Student: The target is subunit PhnG of the methylphosphonate degradation complex from Thorsellia.

Target sequence: MSDVTLRQYWMKVLSMSDYETLTKLYETLEIDVAYQVIRAPEIGLVQLQGKMGGGGNRFYIGDATMTRAVIQLSTGQYGFGYVIGRDKHHAKLNALIDALMQETSYQPQLLESVIHPLERELEKIKLQKQAEIETSRVDFFTLVRGEDE

Starting antibody Fv, numbered sequentially along each chain: VH: EVQLQESGPSLVKPSQTLSLTCSVTGDSITRNYWSWIRKFPGNKLEYMGYIKYDGDTYYHPSLKSRISITRDTSKNQHYLQLSSVTTEDTATYYCANLGNGYWGEGTLVTVSA VL: DIVLTQSPATLSVTPGDSVSLSCRASQSVSLYFHWYQQKSHESPRLLIKYISIRESGIPSRFSGSGSGTDFTLSINSVETEDFGMYFCQQSYDYPRTFGGGTKLEIK

All structures and binding effects discussed here are computed predictions, not measurements.

What does heavy-chain Gly99Thr, in CDR-H3, do?

Tutor: It ranks worse than the starting design. The glycine's backbone hydrogen-bonds to target Gln109, whereas the threonine variant has no reliable placement on the target. A branched side chain may crowd the loop or restrict its shape. Glycine stays.

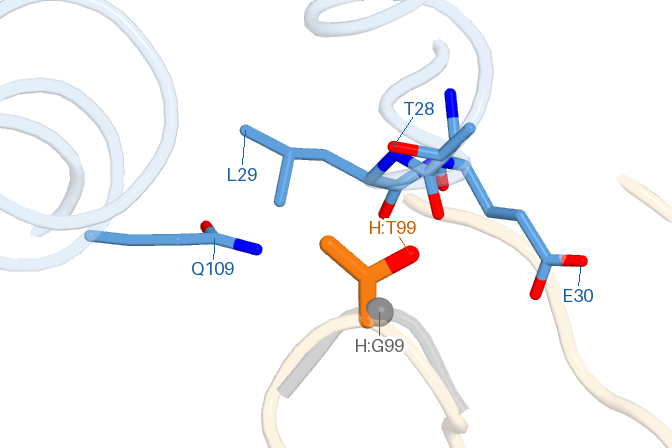
Heavy-chain Gly99Thr, with the old residue gray, the new one orange, and target Thr28, Leu29, Glu30 and Gln109 blue. Only one of the repeated predictions is pictured each time, with dashes for its possible hydrogen bonds; the text goes by what most predictions agree on, which may be fewer bonds.

Student: How does heavy-chain Lys52Tyr fare in CDR-H2?

Tutor: This swap is predicted to impair binding. Lysine rests against target Asp32, where its positive charge plausibly suits the carboxylate. Tyrosine is neutral and bulkier, and the resulting complex is too uncertain to show its contacts.

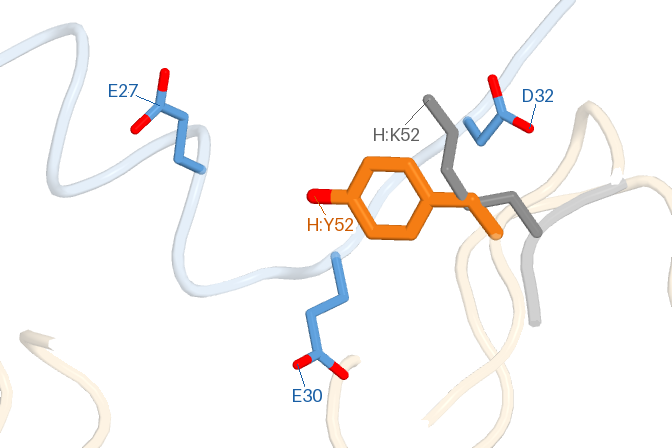
Heavy-chain Lys52Tyr with target Glu27, Glu30 and Asp32.

Student: And heavy-chain Lys52His?

Tutor: It also ranks worse, with no dependable binding geometry. Histidine is shorter than lysine and mostly uncharged at neutral pH. Both results suggest that target Asp32 prefers a flexible, positive neighbor to a ring, so lysine remains.

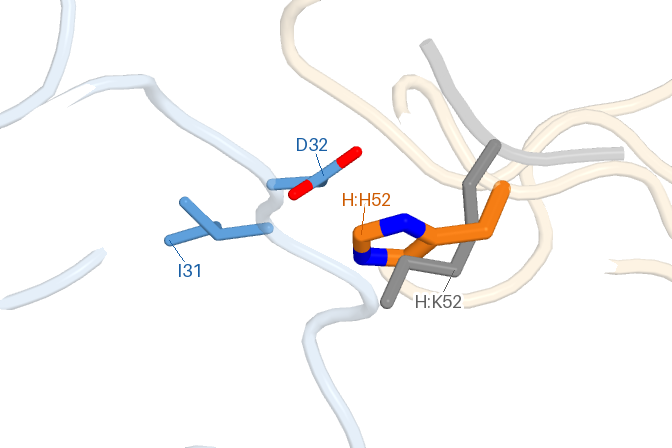
Heavy-chain Lys52His with target Ile31 and Asp32.

Student: What about light-chain Tyr50His + Tyr92Glu, in CDR-L2 and CDR-L3?

Tutor: The modelled interface deteriorates. Light-chain Tyr50 lies against target Leu25 and Ser113 and hydrogen-bonds to Thr28, while light-chain Tyr92 meets target Lys24 through packing and a backbone hydrogen bond. Glutamate might seem a natural partner for that lysine, but the variant cannot be positioned with confidence. Either swap, or both, could be responsible.

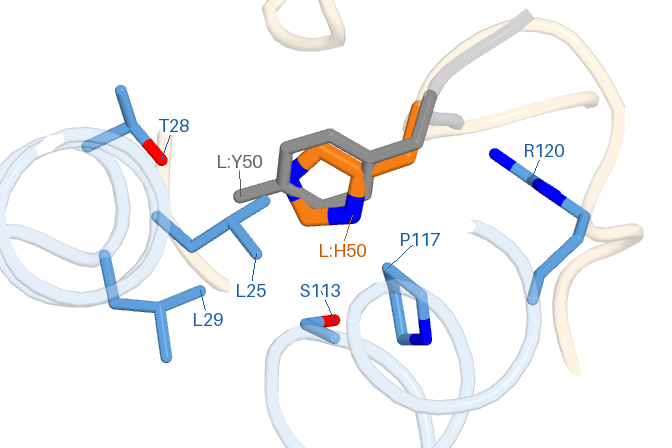
Light-chain Tyr50His with target Leu25, Thr28, Ser113 and Pro117.

Student: Suppose heavy-chain Lys52Tyr + light-chain Ile53Tyr come together?

Tutor: The pair is predicted to diminish binding. Light-chain Ile53, in CDR-L2, nestles against target Pro117 and Arg120, and heavy-chain Lys52 against target Asp32. Where the tyrosines would sit is unresolved. Since the heavy-chain swap is already unfavorable alone, this step says little about the light-chain one.

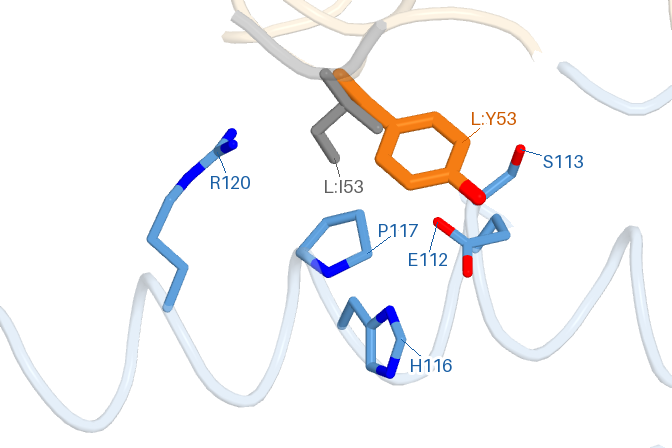
Light-chain Ile53Tyr with target His116, Pro117 and Arg120.

Student: What happens in CDR-H1 with heavy-chain Arg31Asn?

Tutor: It is predicted to be damaging. Arginine packs against target Val33 and Tyr106, hydrogen-bonds to that tyrosine and forms a salt bridge with target Glu103. No trustworthy arrangement emerges with asparagine, which may be too short to cover the same surface.

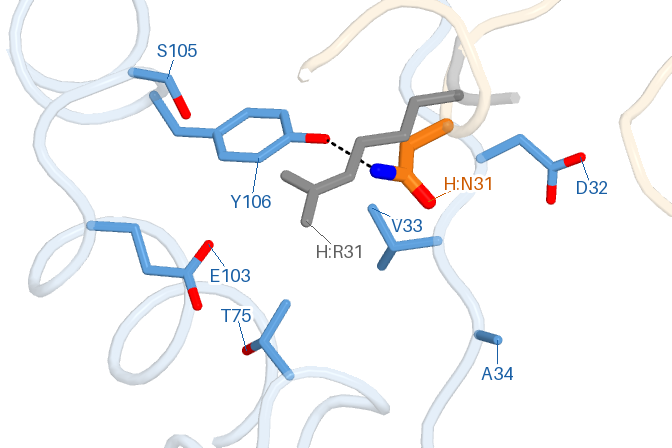
Heavy-chain Arg31Asn with target Asp32, Val33, Glu103 and Tyr106.

Student: How about light-chain Tyr32Trp, in CDR-L1?

Tutor: That ranks worse. Tyrosine fits against target Lys24, Leu25 and Thr28 and hydrogen-bonds to the backbone of Thr21. Tryptophan's contacts are uncertain, but its double ring may be too large for this spot on the helix.

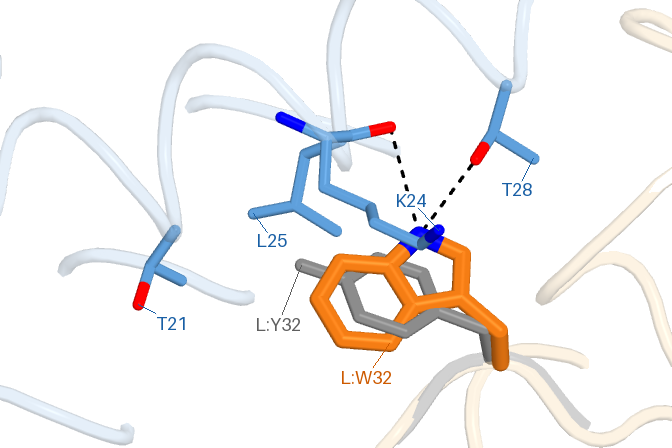
Light-chain Tyr32Trp with target Thr21, Lys24, Leu25 and Thr28.

Student: What comes of light-chain Tyr50Glu?

Tutor: Binding is predicted to diminish. The ring that covers target Leu25 and Ser113 gives way to a carboxylate, and the antibody no longer settles convincingly on the target. Burying a charge beside leucine is likely costly. A preference for tyrosine's broad ring would also fit the earlier pair containing histidine here.

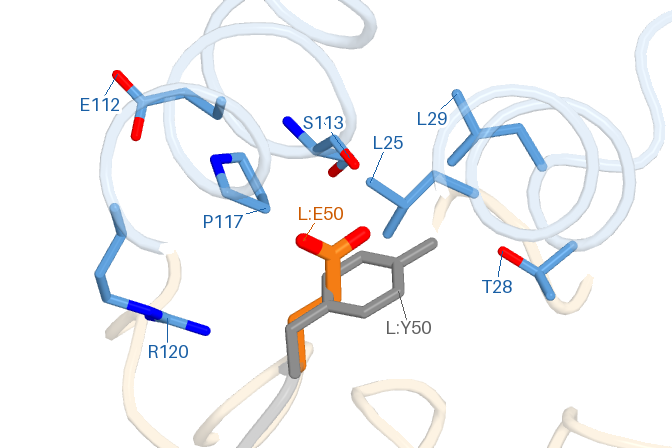
Light-chain Tyr50Glu with target Leu25, Thr28, Glu112 and Ser113.

Student: And light-chain Leu31Tyr, in CDR-L1?

Tutor: The modelled interface deteriorates with this swap. Leucine touches target Leu25 and Glu121, while the tyrosine variant has no clear bound position. Perhaps a longer, rigid side chain fits poorly between these helical residues.

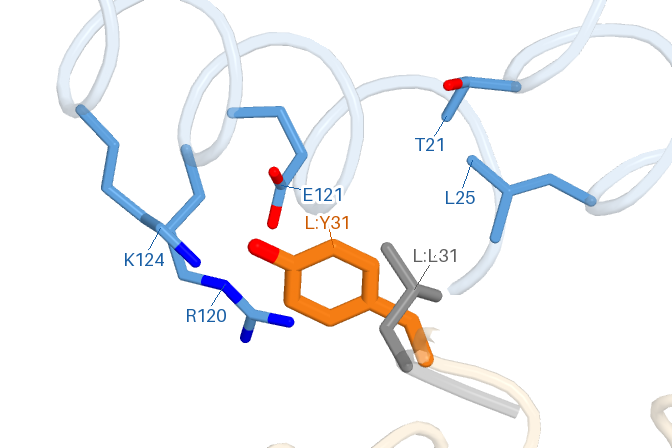
Light-chain Leu31Tyr with target Thr21, Leu25, Arg120 and Glu121.

Student: What does heavy-chain Leu98Lys do in CDR-H3?

Tutor: It is predicted to impair binding. Leucine only grazes target Glu30. Lysine could in principle pair with that glutamate, but there is no credible model of it doing so. So faint an original contact does not explain the loss; leucine may instead support the antibody's own loop.

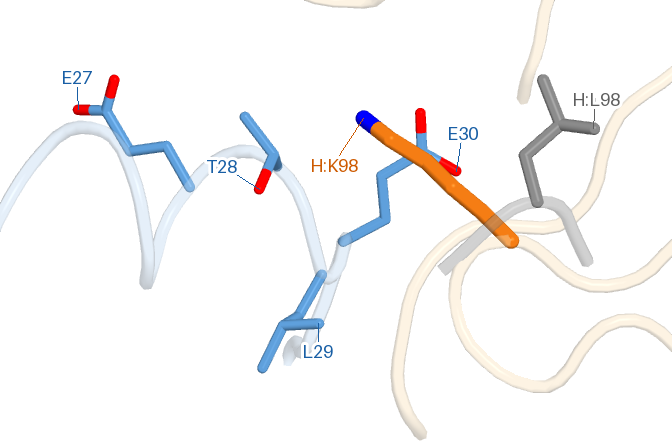
Heavy-chain Leu98Lys with target Glu27, Thr28, Leu29 and Glu30.

Student: Where does light-chain Tyr32Arg + Tyr92Ile land?

Tutor: It ranks worse than the best design so far, still the starting one. Both tyrosines lean on target Lys24, and neither replacement can be located reliably. Arginine might repel that lysine, and isoleucine offers it no flat ring, but this step cannot separate the two effects.

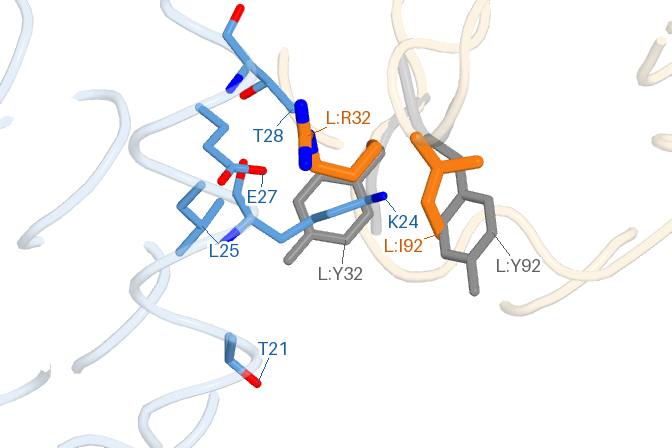
Light-chain Tyr32Arg + Tyr92Ile with target Thr21, Lys24, Leu25, Glu27 and Thr28.

Student: What is the prediction for heavy-chain Arg31Tyr?

Tutor: The swap is predicted to be damaging, and it leaves the binding geometry in doubt. With asparagine also unfavorable, arginine's reach, flexibility or charge seems to suit the patch around target Val33 and Tyr106, though no single contact stands out as the cause.

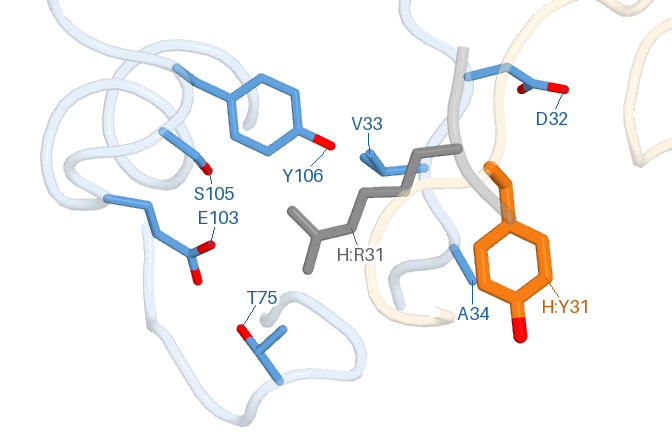
Heavy-chain Arg31Tyr with target Asp32, Val33, Glu103 and Tyr106.

Student: How does light-chain Tyr32Gln + Tyr94His compare?

Tutor: It ranks worse. Light-chain Tyr32 lays its ring along the target helix at Lys24 and Leu25, and light-chain Tyr94, in CDR-L3, hydrogen-bonds to target Glu30. The new contacts cannot be read with confidence. Glutamine may pack less well, or histidine may fall short of the glutamate. Neither swap is kept.

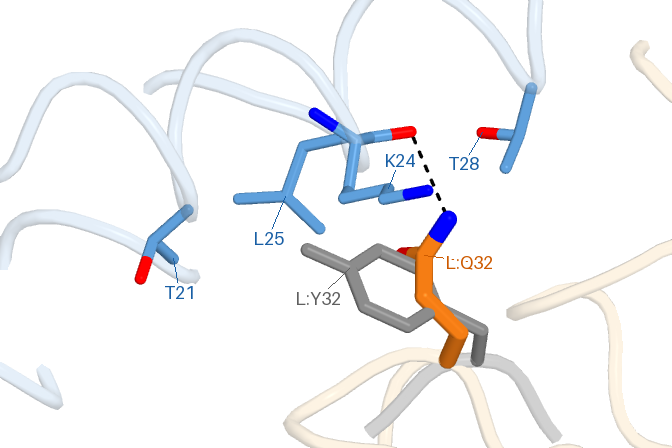
Light-chain Tyr32Gln with target Thr21, Lys24, Leu25 and Thr28.

Student: And light-chain Tyr32Phe?

Tutor: This is predicted to improve binding, and the variant becomes the best design so far. Without the hydroxyl, the hydrogen bond to the backbone of target Thr21 disappears. The ring stays against target Lys24 and Leu25 but leaves Thr28.

Its neighbors adjust. Light-chain Ser91 gains a hydrogen bond to target Thr28, while light-chain Tyr50 trades its own bond to that threonine for packing and bonds to the backbone of target Ser113. Light-chain Leu31 loses contact with target Leu25, and heavy-chain Arg31 loses its salt bridge to target Glu103, which therefore looks dispensable. Given the other variants here, a plain six-membered ring probably fits best, letting nearby residues settle around the helix.

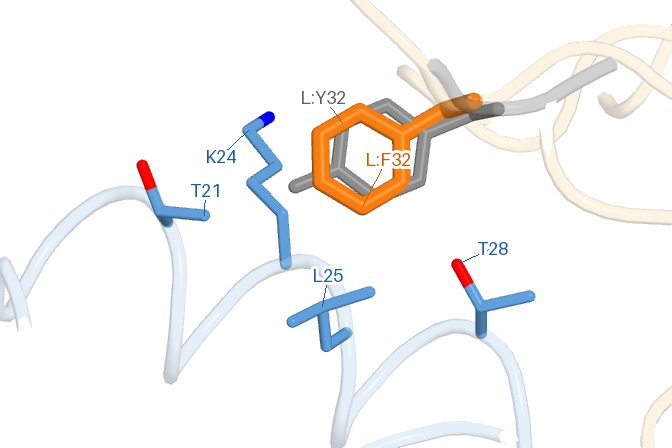
Light-chain Tyr32Phe with target Thr21, Lys24, Leu25 and Thr28.

Student: With that carried forward, what does heavy-chain Leu98Thr + light-chain Glu55Asn do?

Tutor: The combination ranks worse and is dropped. Where leucine only brushes target Glu30, threonine hydrogen-bonds to it through both backbone and side chain, and heavy-chain Tyr47 bonds to it too. In CDR-L2, light-chain Glu55 sits near the like charge of target Glu112, whereas asparagine makes no lasting contact. These changes look helpful, so the contacts do not explain the result. Extra hydrogen bonds do not guarantee a better design.

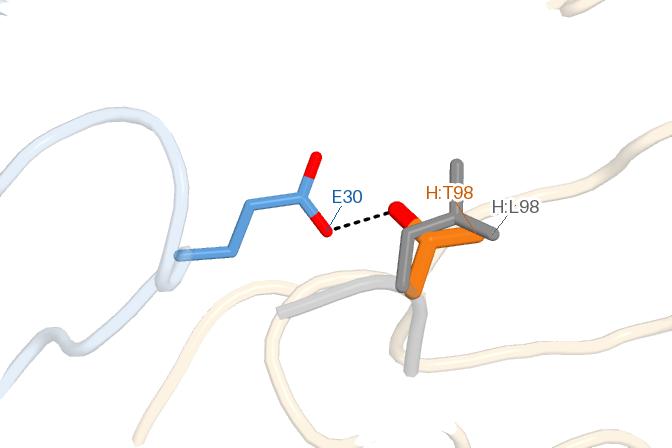
Heavy-chain Leu98Thr with target Glu30.

Student: What about heavy-chain Asn32Thr + light-chain Lys49Ile?

Tutor: The modelled interface improves greatly, and both swaps join the best design so far. In CDR-H1, heavy-chain Asn32 makes a backbone-to-backbone hydrogen bond with target Asp32, whereas threonine only skims target Leu29, Glu30 and Asp32. Heavy-chain Arg31 takes over that backbone pairing and packs against the aspartate, and heavy-chain Thr30 comes to rest on target Tyr106. Heavy-chain Asp54 is no longer close to the like charge of target Asp32, and heavy-chain Tyr33 gives up its packing with target Ile31.

In the light-chain framework, Lys49 has packing and a salt bridge with target Glu112, plus a hydrogen bond to Ser113. Isoleucine hardly reaches either. Both new residues thus touch the target less, and the gain may come from a reseating of CDR-H1. Neither swap can be credited alone.

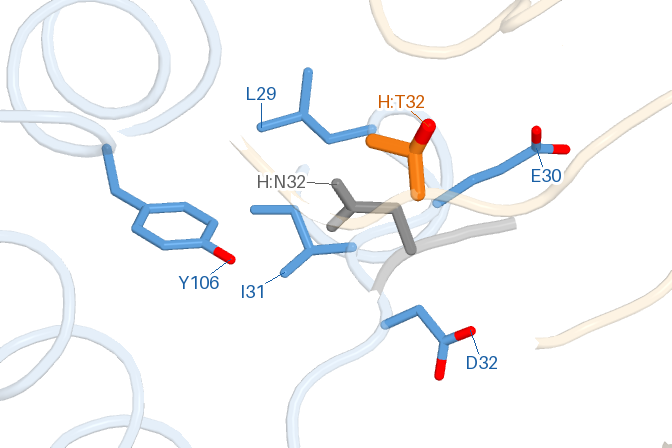
Heavy-chain Asn32Thr with target Leu29, Glu30, Ile31, Asp32 and Tyr106.

Student: What does light-chain Glu55Asn do by itself on this design?

Tutor: It is predicted to be tolerated, ranking about the same, so glutamate stays. Asparagine removes the negative charge near target Glu112 and forms no steady contact, suggesting that this repulsion matters little. It also points to heavy-chain Leu98Thr as the likelier problem in the earlier pair, although the surrounding design has since changed.

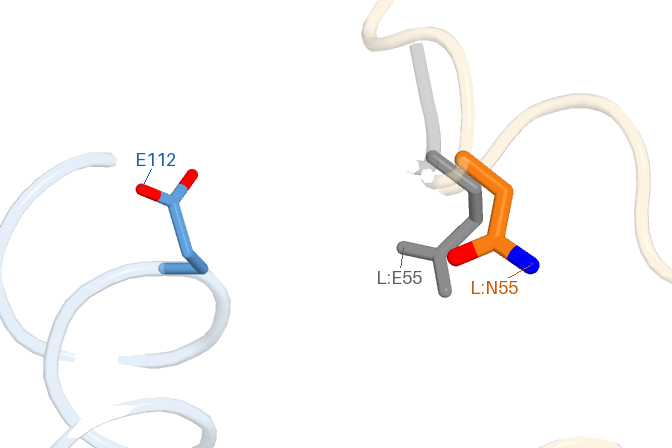
Light-chain Glu55Asn with target Glu112.

Student: Which design is best overall?

Tutor: The one carrying heavy-chain Asn32Thr + light-chain Tyr32Phe + light-chain Lys49Ile. It ranks far better than the start, and its interface is predicted with moderate confidence.

Final sequences: VH: EVQLQESGPSLVKPSQTLSLTCSVTGDSITRTYWSWIRKFPGNKLEYMGYIKYDGDTYYHPSLKSRISITRDTSKNQHYLQLSSVTTEDTATYYCANLGNGYWGEGTLVTVSA VL: DIVLTQSPATLSVTPGDSVSLSCRASQSVSLFFHWYQQKSHESPRLLIIYISIRESGIPSRFSGSGSGTDFTLSINSVETEDFGMYFCQQSYDYPRTFGGGTKLEIK

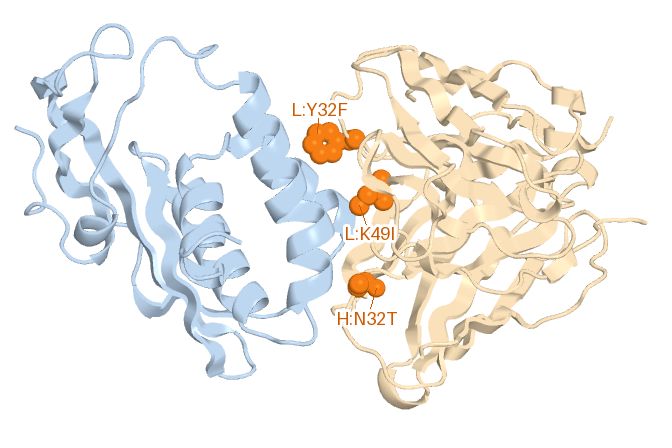
The whole final complex, with the target pale blue, the antibody pale orange and the side chains that differ from the start as orange spheres.

Student: So what does this target want from a binder?

Tutor: Along its helices, the predictions favor aromatic and nonpolar side chains of well-matched size. Light-chain Phe32 covers target Thr21, Lys24 and Leu25, and light-chain Tyr50 spans target Leu25, Thr28, Ser113 and Pro117. Around them, light-chain Leu31 meets target Glu121, light-chain Ile53 meets target Pro117 and Arg120, and light-chain Tyr92 meets target Lys24.

At the target's acidic loop, they favor backbone pairing supported by positive or polar side chains. Heavy-chain Arg31 and Tyr33 pair with the backbones of target Asp32 and Glu30, respectively. Heavy-chain Lys52 lies against the aspartate, while light-chain Tyr94 and Arg96 hold the glutamate. Heavy-chain Gly99 and Asn100 add hydrogen bonds to target Gln109. Heavy-chain Thr32 and light-chain Ile49 are favored as a pair despite their slight contacts.

The predictions argue against larger rings at light-chain 31 and 32, a negative charge at light-chain 50, rings at heavy-chain 52, and the replacements tried for heavy-chain Arg31, Leu98 and Gly99. Overall, they appear to favor how well the loops fit together over any single added hydrogen bond or salt bridge.